# Mutating a nanobody against a phage transglycosylase SLT domain protein

The target is a transglycosylase SLT domain-containing protein from an uncultured Caudovirales phage, possibly just one domain of it.

Target sequence: MTALLLASALALADPVPEAWLDAVAQIESSSQPAARGDRGAARGEFQFHKEAWADCSKIRRQAKLPIYPYSCATDRAKAREYARTWLTWIQAELSARIGRKALAHETWLAFNLGMSGFARIGYQACLAEEPRYVKAMKMYVIIYAPKDPRK

Starting nanobody, numbered sequentially along the chain: QVQLVESGGGSVQAGGSLRLSCAASGKLSGLYSMGWFRQAPGKEREGVAALLISDGSTYYADSVKGRFTVSLDNAKNTVYLQMNSLKPEDTALYYCAAGGLGSGSFRSGDFVRYWGQGTQVTVSA

Backbone model:
Amino acid sequence: MTALLLASALALADPVPEAWLDAVAQIESSSQPAARGDRGAARGEFQFHKEAWADCSKIRRQAKLPIYPYSCATDRAKAREYARTWLTWIQAELSARIGRKALAHETWLAFNLGMSGFARIGYQACLAEEPRYVKAMKMYVIIYAPKDPRK
Amino acid sequence: QVQLVESGGGSVQAGGSLRLSCAASGKLSGLYSMGWFRQAPGKEREGVAALLISDGSTYYADSVKGRFTVSLDNAKNTVYLQMNSLKPEDTALYYCAAGGLGSGSFRSGDFVRYWGQGTQVTVSA
Repeated sequence: MTALLLASALALADPVPEAWLDAVAQIESSSQPAARGDRGAARGEFQFHKEAWADCSKIRRQAKLPIYPYSCATDRAKAREYARTWLTWIQAELSARIGRKALAHETWLAFNLGMSGFARIGYQACLAEEPRYVKAMKMYVIIYAPKDPRK
Repeated sequence: QVQLVESGGGSVQAGGSLRLSCAASGKLSGLYSMGWFRQAPGKEREGVAALLISDGSTYYADSVKGRFTVSLDNAKNTVYLQMNSLKPEDTALYYCAAGGLGSGSFRSGDFVRYWGQGTQVTVSA
């Protein structure tokens, strides 16, 4: 499935909730816009790799959304625009592959491992290796665990 | 690398009690929690109770809260499910589970790394 074919699906897909963007930023970088990881190959609050940023740009171009250079992965607002697009596209693609609507921790695993990487573990969070196993659990708890009803 | 062996299942009349046991063998480091799931015929598997190994925190499905108690004997690496005031609706195959079963995650089973083979509980009206 090419990014071009799914750009039209992005226009029809519901965006991922903003809470998912917050959670991904927290588990990828502790919400730090200048963060560098993966030996310097990942940038910003959402830890985009250059290849993922470029693929997201292709999707955004087809959807007639603004396109930014990879150096903007450290710009909080622009990186968040890209994360919204990219996670929305990933959720739609993953949902098609697994035959049901993908959950937040599954969507994050596909983002972090890449779709091929998550496919190699059968799209199963329990087969993720450390530290991804613990980070996926954290994503699940942030999004789905009930809050204290007394607040 | 971890084996879970359940025991204690059986048949009981409504209002009765049973205690399930699950002995874990192998390395328990990195398991995070142990707990119980159940599956009744024609129903989806559901989380029943979980215990976080690090601090003993417990979590229960609403349908069993107040009737079931999960506990851990660290010396024996054994988790228990004490089931009191049993109802016919509790009839199911009960599975021991180990992995990331904290707080809300025990409900999904997505983070279970090891399953037991299951032990049948049957509650007669």

Every structure and every effect on binding described here was predicted by computer, and none was measured.

## CDR1 and CDR3 along the Tyr133 helix

The Y32V/G99R variant ranked far lower than the starting design, and no reliable complex was predicted for it. In CDR1, Tyr32 had hydrogen bonded to the target's Glu130 and rested against its Tyr133, Val134 and Met137. Valine has neither that reach nor a hydroxyl, while arginine adds considerable bulk where CDR3's Gly99 had just grazed the target's Tyr133. Either mutation could have been responsible.

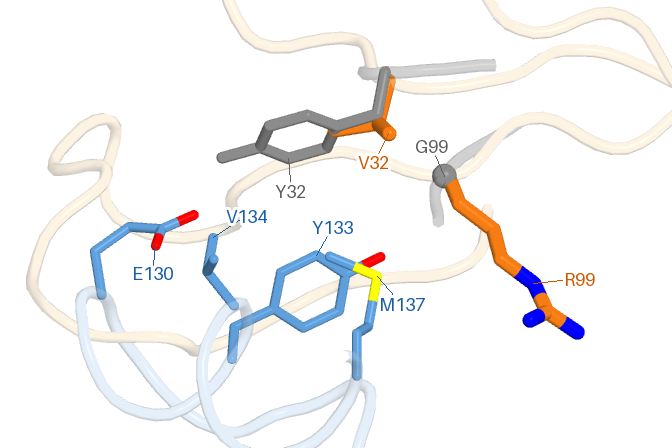
Y32V/G99R overlaid on the earlier pose near target Glu130, Tyr133, Val134 and Met137, with old side chains in gray, new ones in orange and target residues in blue. Only one of the repeated predictions is pictured each time, with dashes for its possible hydrogen bonds; the text goes by what most predictions agree on, which may be fewer bonds.

S108R/F111Y also ranked far lower, with an uncertain binding pose. Both positions lie in CDR3, as do all the mutations that follow. Ser108 had leaned on the target's Tyr140, and Phe111 had nestled among its His105, Ala125, Tyr133, Ala136, Met137 and Tyr140. That largely hydrophobic pocket may have had no room for a tyrosine hydroxyl, though the long, charged Arg108 was also a suspect.

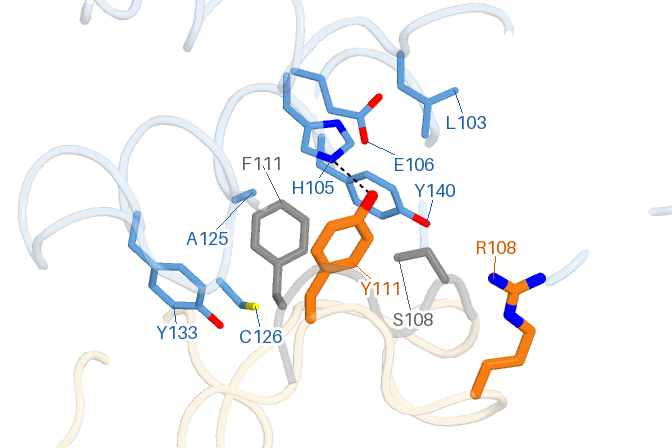
S108R/F111Y with target His105, Ala125, Tyr133 and Tyr140.

With G100R/G104A, the ranking stayed about level, so the starting design remained the running best. Arg100 kept glycine's backbone hydrogen bond to the target's Tyr133, packed against Tyr133 and Val134, and formed a salt bridge with Glu130. Ala104 reached the target's Val141, and Ser105 its Met137. But the pose shifted: the binder's Tyr32 lost its packing on Tyr133 and Val134, and Arg113 lost its own salt bridge to Glu130. Gains and losses appeared to cancel.

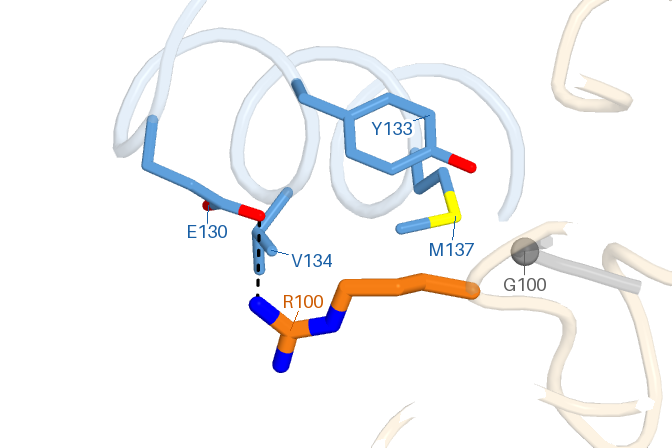
G100R with target Glu130, Tyr133, Val134 and Met137.

## The middle of CDR3, near Met137 and Tyr140

S103E/S105T ranked far higher and became the running best. Ser105 had only brushed the target's Tyr140, whereas Thr105 packed against its Met137, a sulfur-containing, nonpolar side chain that suits threonine's extra methyl group. Ser103 had been at the fringe of the target's Ala145, and Glu103 made no lasting contact. These modest changes did not fully explain so large a gain, and neither mutation was tested alone. Both were carried forward.

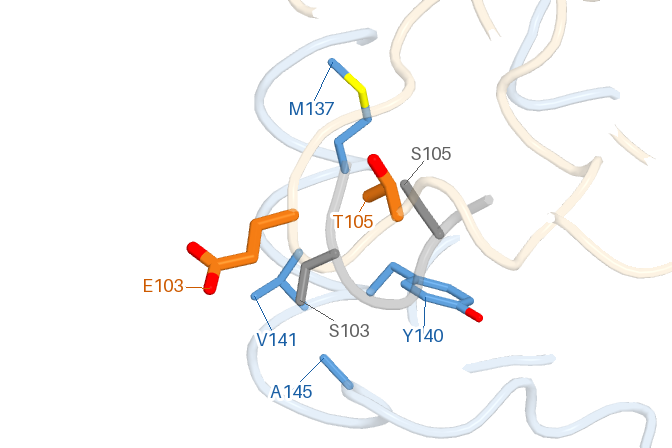
S103E/S105T with target Met137, Tyr140, Val141 and Ala145.

Adding G104A/S108T gave a variant that ranked lower than the new running best. The extra methyl groups made no new contacts: Ala104 skimmed the target's Tyr140, Val141 and Ala145 as glycine had, and Thr108 lay against Tyr140 as serine had. Elsewhere, the binder's Thr105 gained packing on Tyr140, but Tyr32 lost its hydrogen bond to the target's Glu130. A less flexible loop may have seated the binder slightly differently.

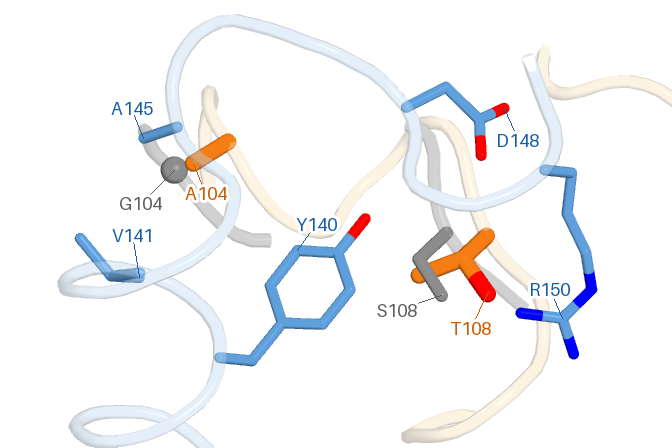
G104A/S108T with target Tyr140, Val141 and Ala145.

## The end of CDR3, around His105 and Cys126

F111I/R113W dropped far down the ranking and yielded no trustworthy pose. In the running best, Arg113 donated hydrogen bonds to the backbone of the target's Cys126 and Ala128 and packed against Cys126 and Tyr133. A rigid tryptophan would struggle to reproduce those bonds, and a branched isoleucine would fill the pocket differently from the flat ring of Phe111.

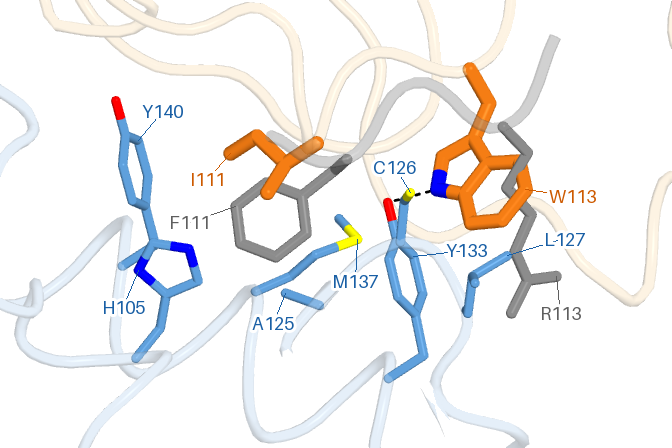
F111I/R113W with target His105, Ala125, Cys126, Tyr133, Met137 and Tyr140.

The G104M/R113K variant ranked lower. Lys113 still lay against the target's Tyr133, but gave up arginine's hydrogen bonds and its packing on Cys126. Met104 packed against the target's Val141 and Ala145, which glycine had hardly reached, while the binder's Thr105 traded the target's Met137 for Tyr140. The added hydrophobic contact was not enough, and this pair alone could not show which mutation carried the cost.

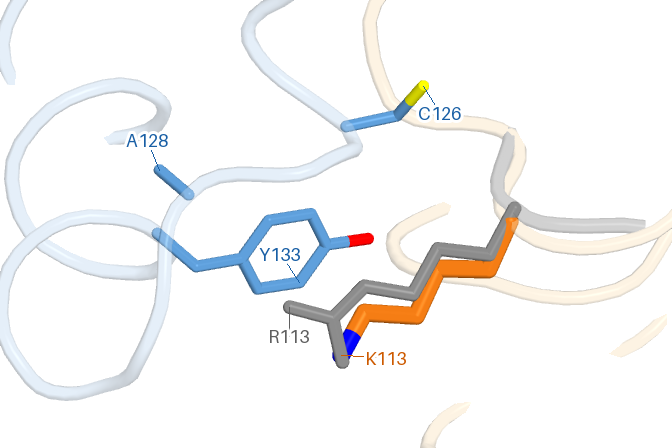
R113K with target Cys126, Ala128 and Tyr133.

G104E/D110Y came out far lower. Asp110 had hydrogen bonded to the target's His105, paired backbone to backbone with Cys126 and formed a salt bridge with Arg150, despite sitting near the like-charged Glu106. Tyr110 exchanged all of this for packing on the target's Tyr140. Glu104 met the target's Val141, a poor partner for a charge, and the binder's Thr105 and Ser108 came away from Met137 and Tyr140, respectively. Losing the aspartate's polar network probably contributed.

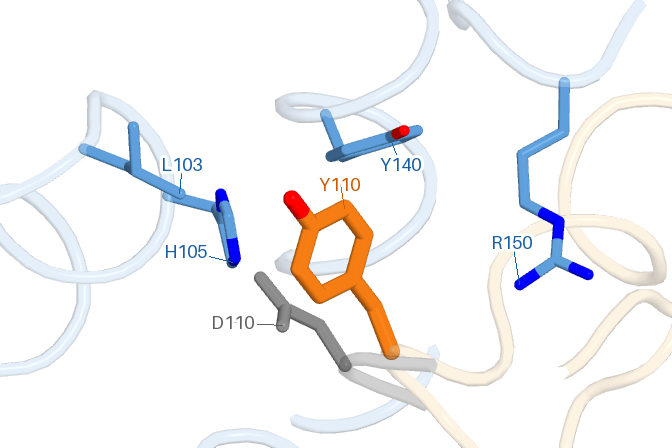
D110Y with target His105, Tyr140 and Arg150.

D110Q/R113M likewise ranked far lower, and its placement on the target was unresolved. Glutamine can hydrogen bond, but it is longer than aspartate and has no charge to offer the target's Arg150. Methionine keeps much of arginine's length, yet its side chain cannot donate hydrogen bonds to the backbone of the target's Cys126 and Ala128.

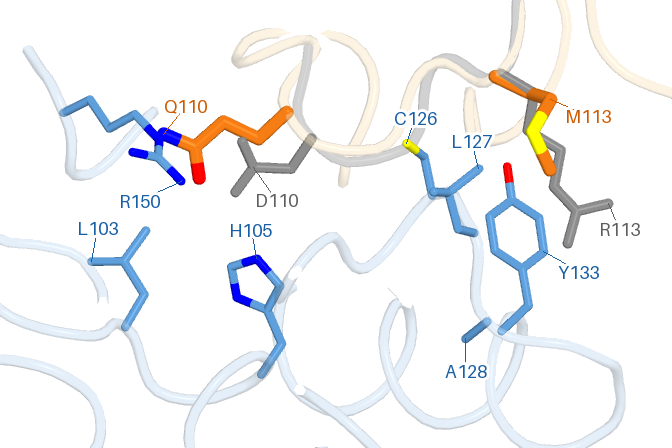
D110Q/R113M overlaid on the earlier pose near target His105, Cys126, Ala128 and Arg150.

## CDR3 across the helix face and its pocket

For G99V/T105N, the ranking was far lower and no dependable complex emerged. Asparagine put a polar amide where Thr105 had packed on the target's Met137. Gly99 had scarcely touched the target's Tyr133, so any harm from valine may have come through crowding or a change in loop shape.

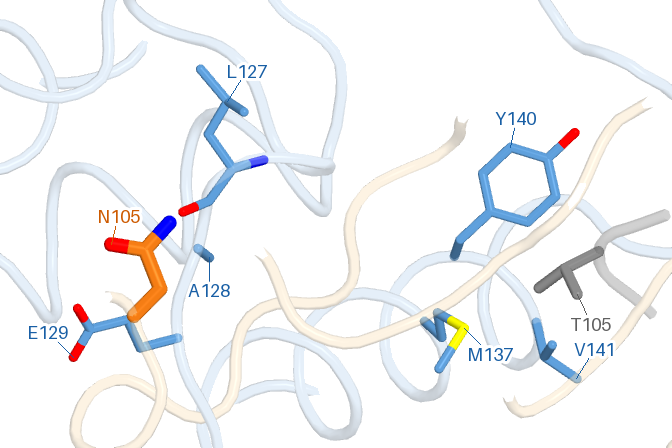
T105N overlaid on the earlier pose near target Met137, Tyr140 and Val141.

The D110M/R113L variant fell far below the running best, also without a settled pose. Hydrophobic side chains replaced both charges, removing the groups that had bonded to the target's His105 and Arg150 and to its Cys126 and Ala128 backbone. This rim of the pocket seemed to call for polar partners.

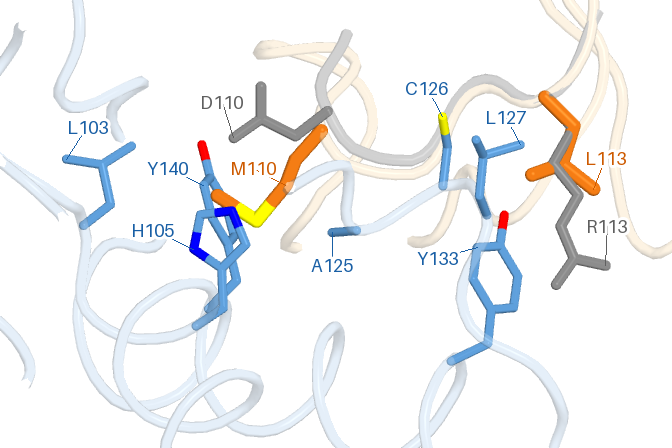
D110M/R113L overlaid on the earlier pose near target His105, Cys126 and Tyr133.

T105K/F111L ranked far lower too, leaving no credible complex to inspect. Lysine brought a long, charged side chain to the spot where threonine had met the target's Met137. Leucine preserved the hydrophobic character of Phe111, but not the broad ring that had spanned the target's pocket.

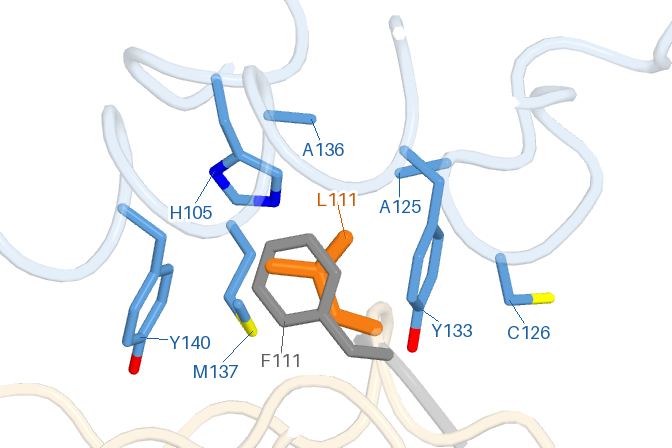
F111L with target His105, Ala125, Tyr133, Ala136, Met137 and Tyr140.

A far lower rank followed G99N/F111V, whose pose was also unreliable. Valine is much smaller than phenylalanine and would probably leave part of the pocket empty. Asn99, meanwhile, added a side chain near the target's Tyr133, where arginine and valine had already accompanied steep falls.

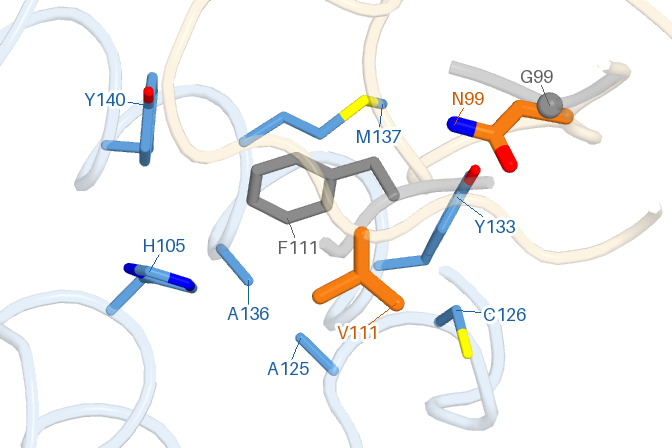
G99N/F111V overlaid on the earlier pose near target His105, Ala125, Tyr133 and Met137.

T105I/F111L ranked far lower, although this time there was a pose to examine. Leu111 kept the backbone hydrogen bond to the target's Tyr133 and most of the pocket contacts, but no longer reached Ala136. Ile105 lost threonine's packing on the target's Met137 and found no steady replacement, so more hydrophobic bulk did not mean more contact. The binder's Tyr32 picked up Met137, and the Gly104 backbone bonded to the target's Tyr140, without making up the difference.

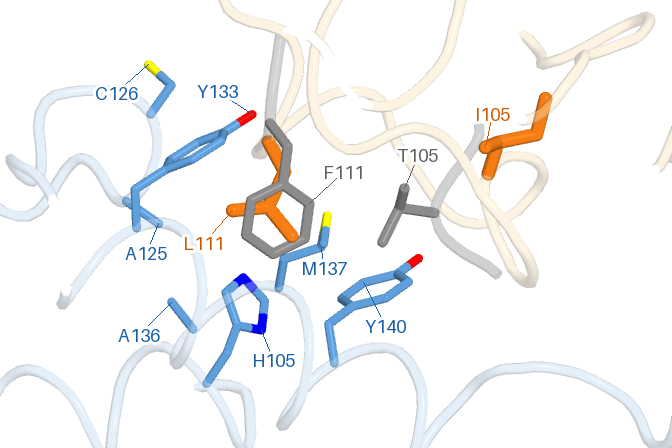
T105I/F111L with target Tyr133, Ala136, Met137 and Tyr140.

## CDR3 beside Tyr133, Tyr140 and Arg150

S108G/R113K ranked higher and took over as the running best, with both mutations kept. Gly108 gave up serine's packing on the target's Tyr140 and only grazed Asp148, while the binder's Thr105 gained contact with Tyr140. Lys113 again lay against the target's Tyr133 without arginine's hydrogen bonds, which were evidently dispensable here. Since R113K had ranked lower alongside G104M, the partner mutation mattered. Glycine may have let the loop settle more comfortably, though the contacts alone did not account for the gain.

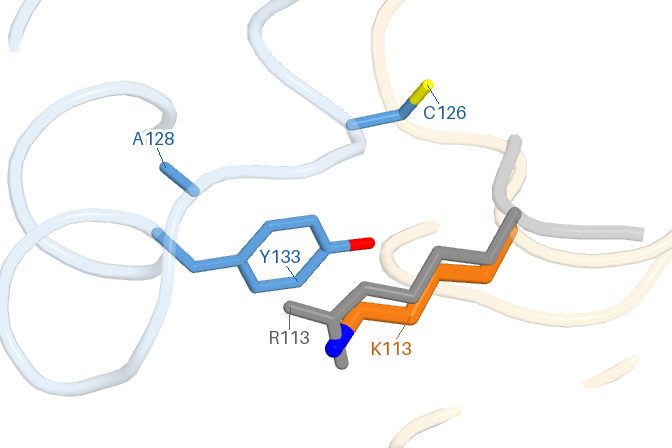
R113K with target Cys126, Ala128 and Tyr133.

G104S/D110K ranked far lower than that design. Ser104, like glycine, hardly touched the target. Lys110 lost the aspartate's bonds to the target's His105, Cys126 and Arg150 and merely brushed Tyr140. The binder's Phe111 slipped from the target's Tyr133 and Ala136, and Arg107 lost its hydrogen bond to the backbone of Pro146. New contacts, from the binder's Leu101 to Met137 and Lys138 and from Lys113 to the Cys126 backbone, did not compensate. A positive charge might have suited the target's nearby Glu106, but keeping the aspartate's network appeared to matter more.

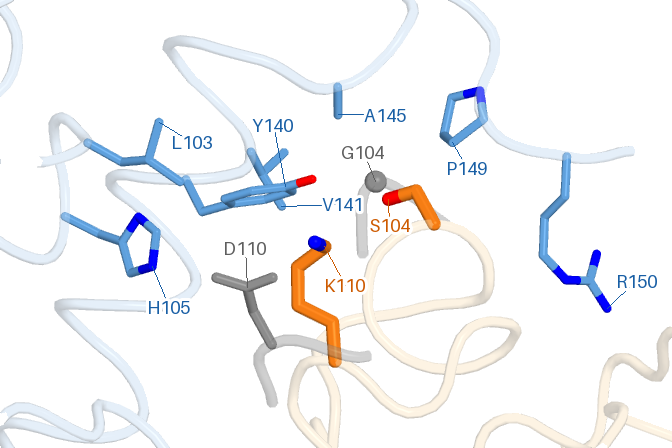
G104S/D110K with target His105, Val141, Ala145 and Arg150.

## The whole interface

The best design overall was S103E/S105T/S108G/R113K, which ranked far higher than the start and had a confidently predicted interface.

Final sequence: QVQLVESGGGSVQAGGSLRLSCAASGKLSGLYSMGWFRQAPGKEREGVAALLISDGSTYYADSVKGRFTVSLDNAKNTVYLQMNSLKPEDTALYYCAAGGLGEGTFRGGDFVKYWGQGTQVTVSA

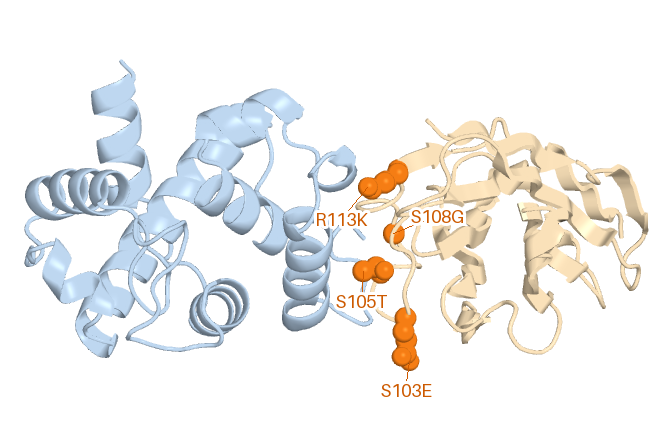
The final complex, with the target in pale blue, the binder in pale orange and the side chains that differ from the start as orange spheres.

The predictions favored a binder built around Phe111, with its ring in the pocket lined by the target's His105, Ala125, Tyr133, Ala136, Met137 and Tyr140. Next to it they favored Asp110, a short acidic residue bonded to the target's His105, Cys126 and Arg150. Every variant that replaced either residue ranked far lower, although each also carried a second mutation.

Around that core, the favored design had Tyr32 bridging the target's Glu130 and Tyr133, a small threonine at 105 against Tyr140, and a long, positive side chain at 113 along Tyr133. Glu103 came with the largest gain but had no clear contact role. Hydrogen bonds from the binder's Gly100, Arg107 and framework Arg45 to the target's Tyr133, Pro146 and Lys151, respectively, completed the interface, each involving backbone atoms.

The predictions also leaned toward glycine at binder positions 99, 104 and 108, where larger side chains never accompanied a gain. They argued against smaller or hydroxyl-bearing replacements for Phe111, neutral or positive residues at 110, hydrophobic ones at 113, and anything larger than threonine at 105.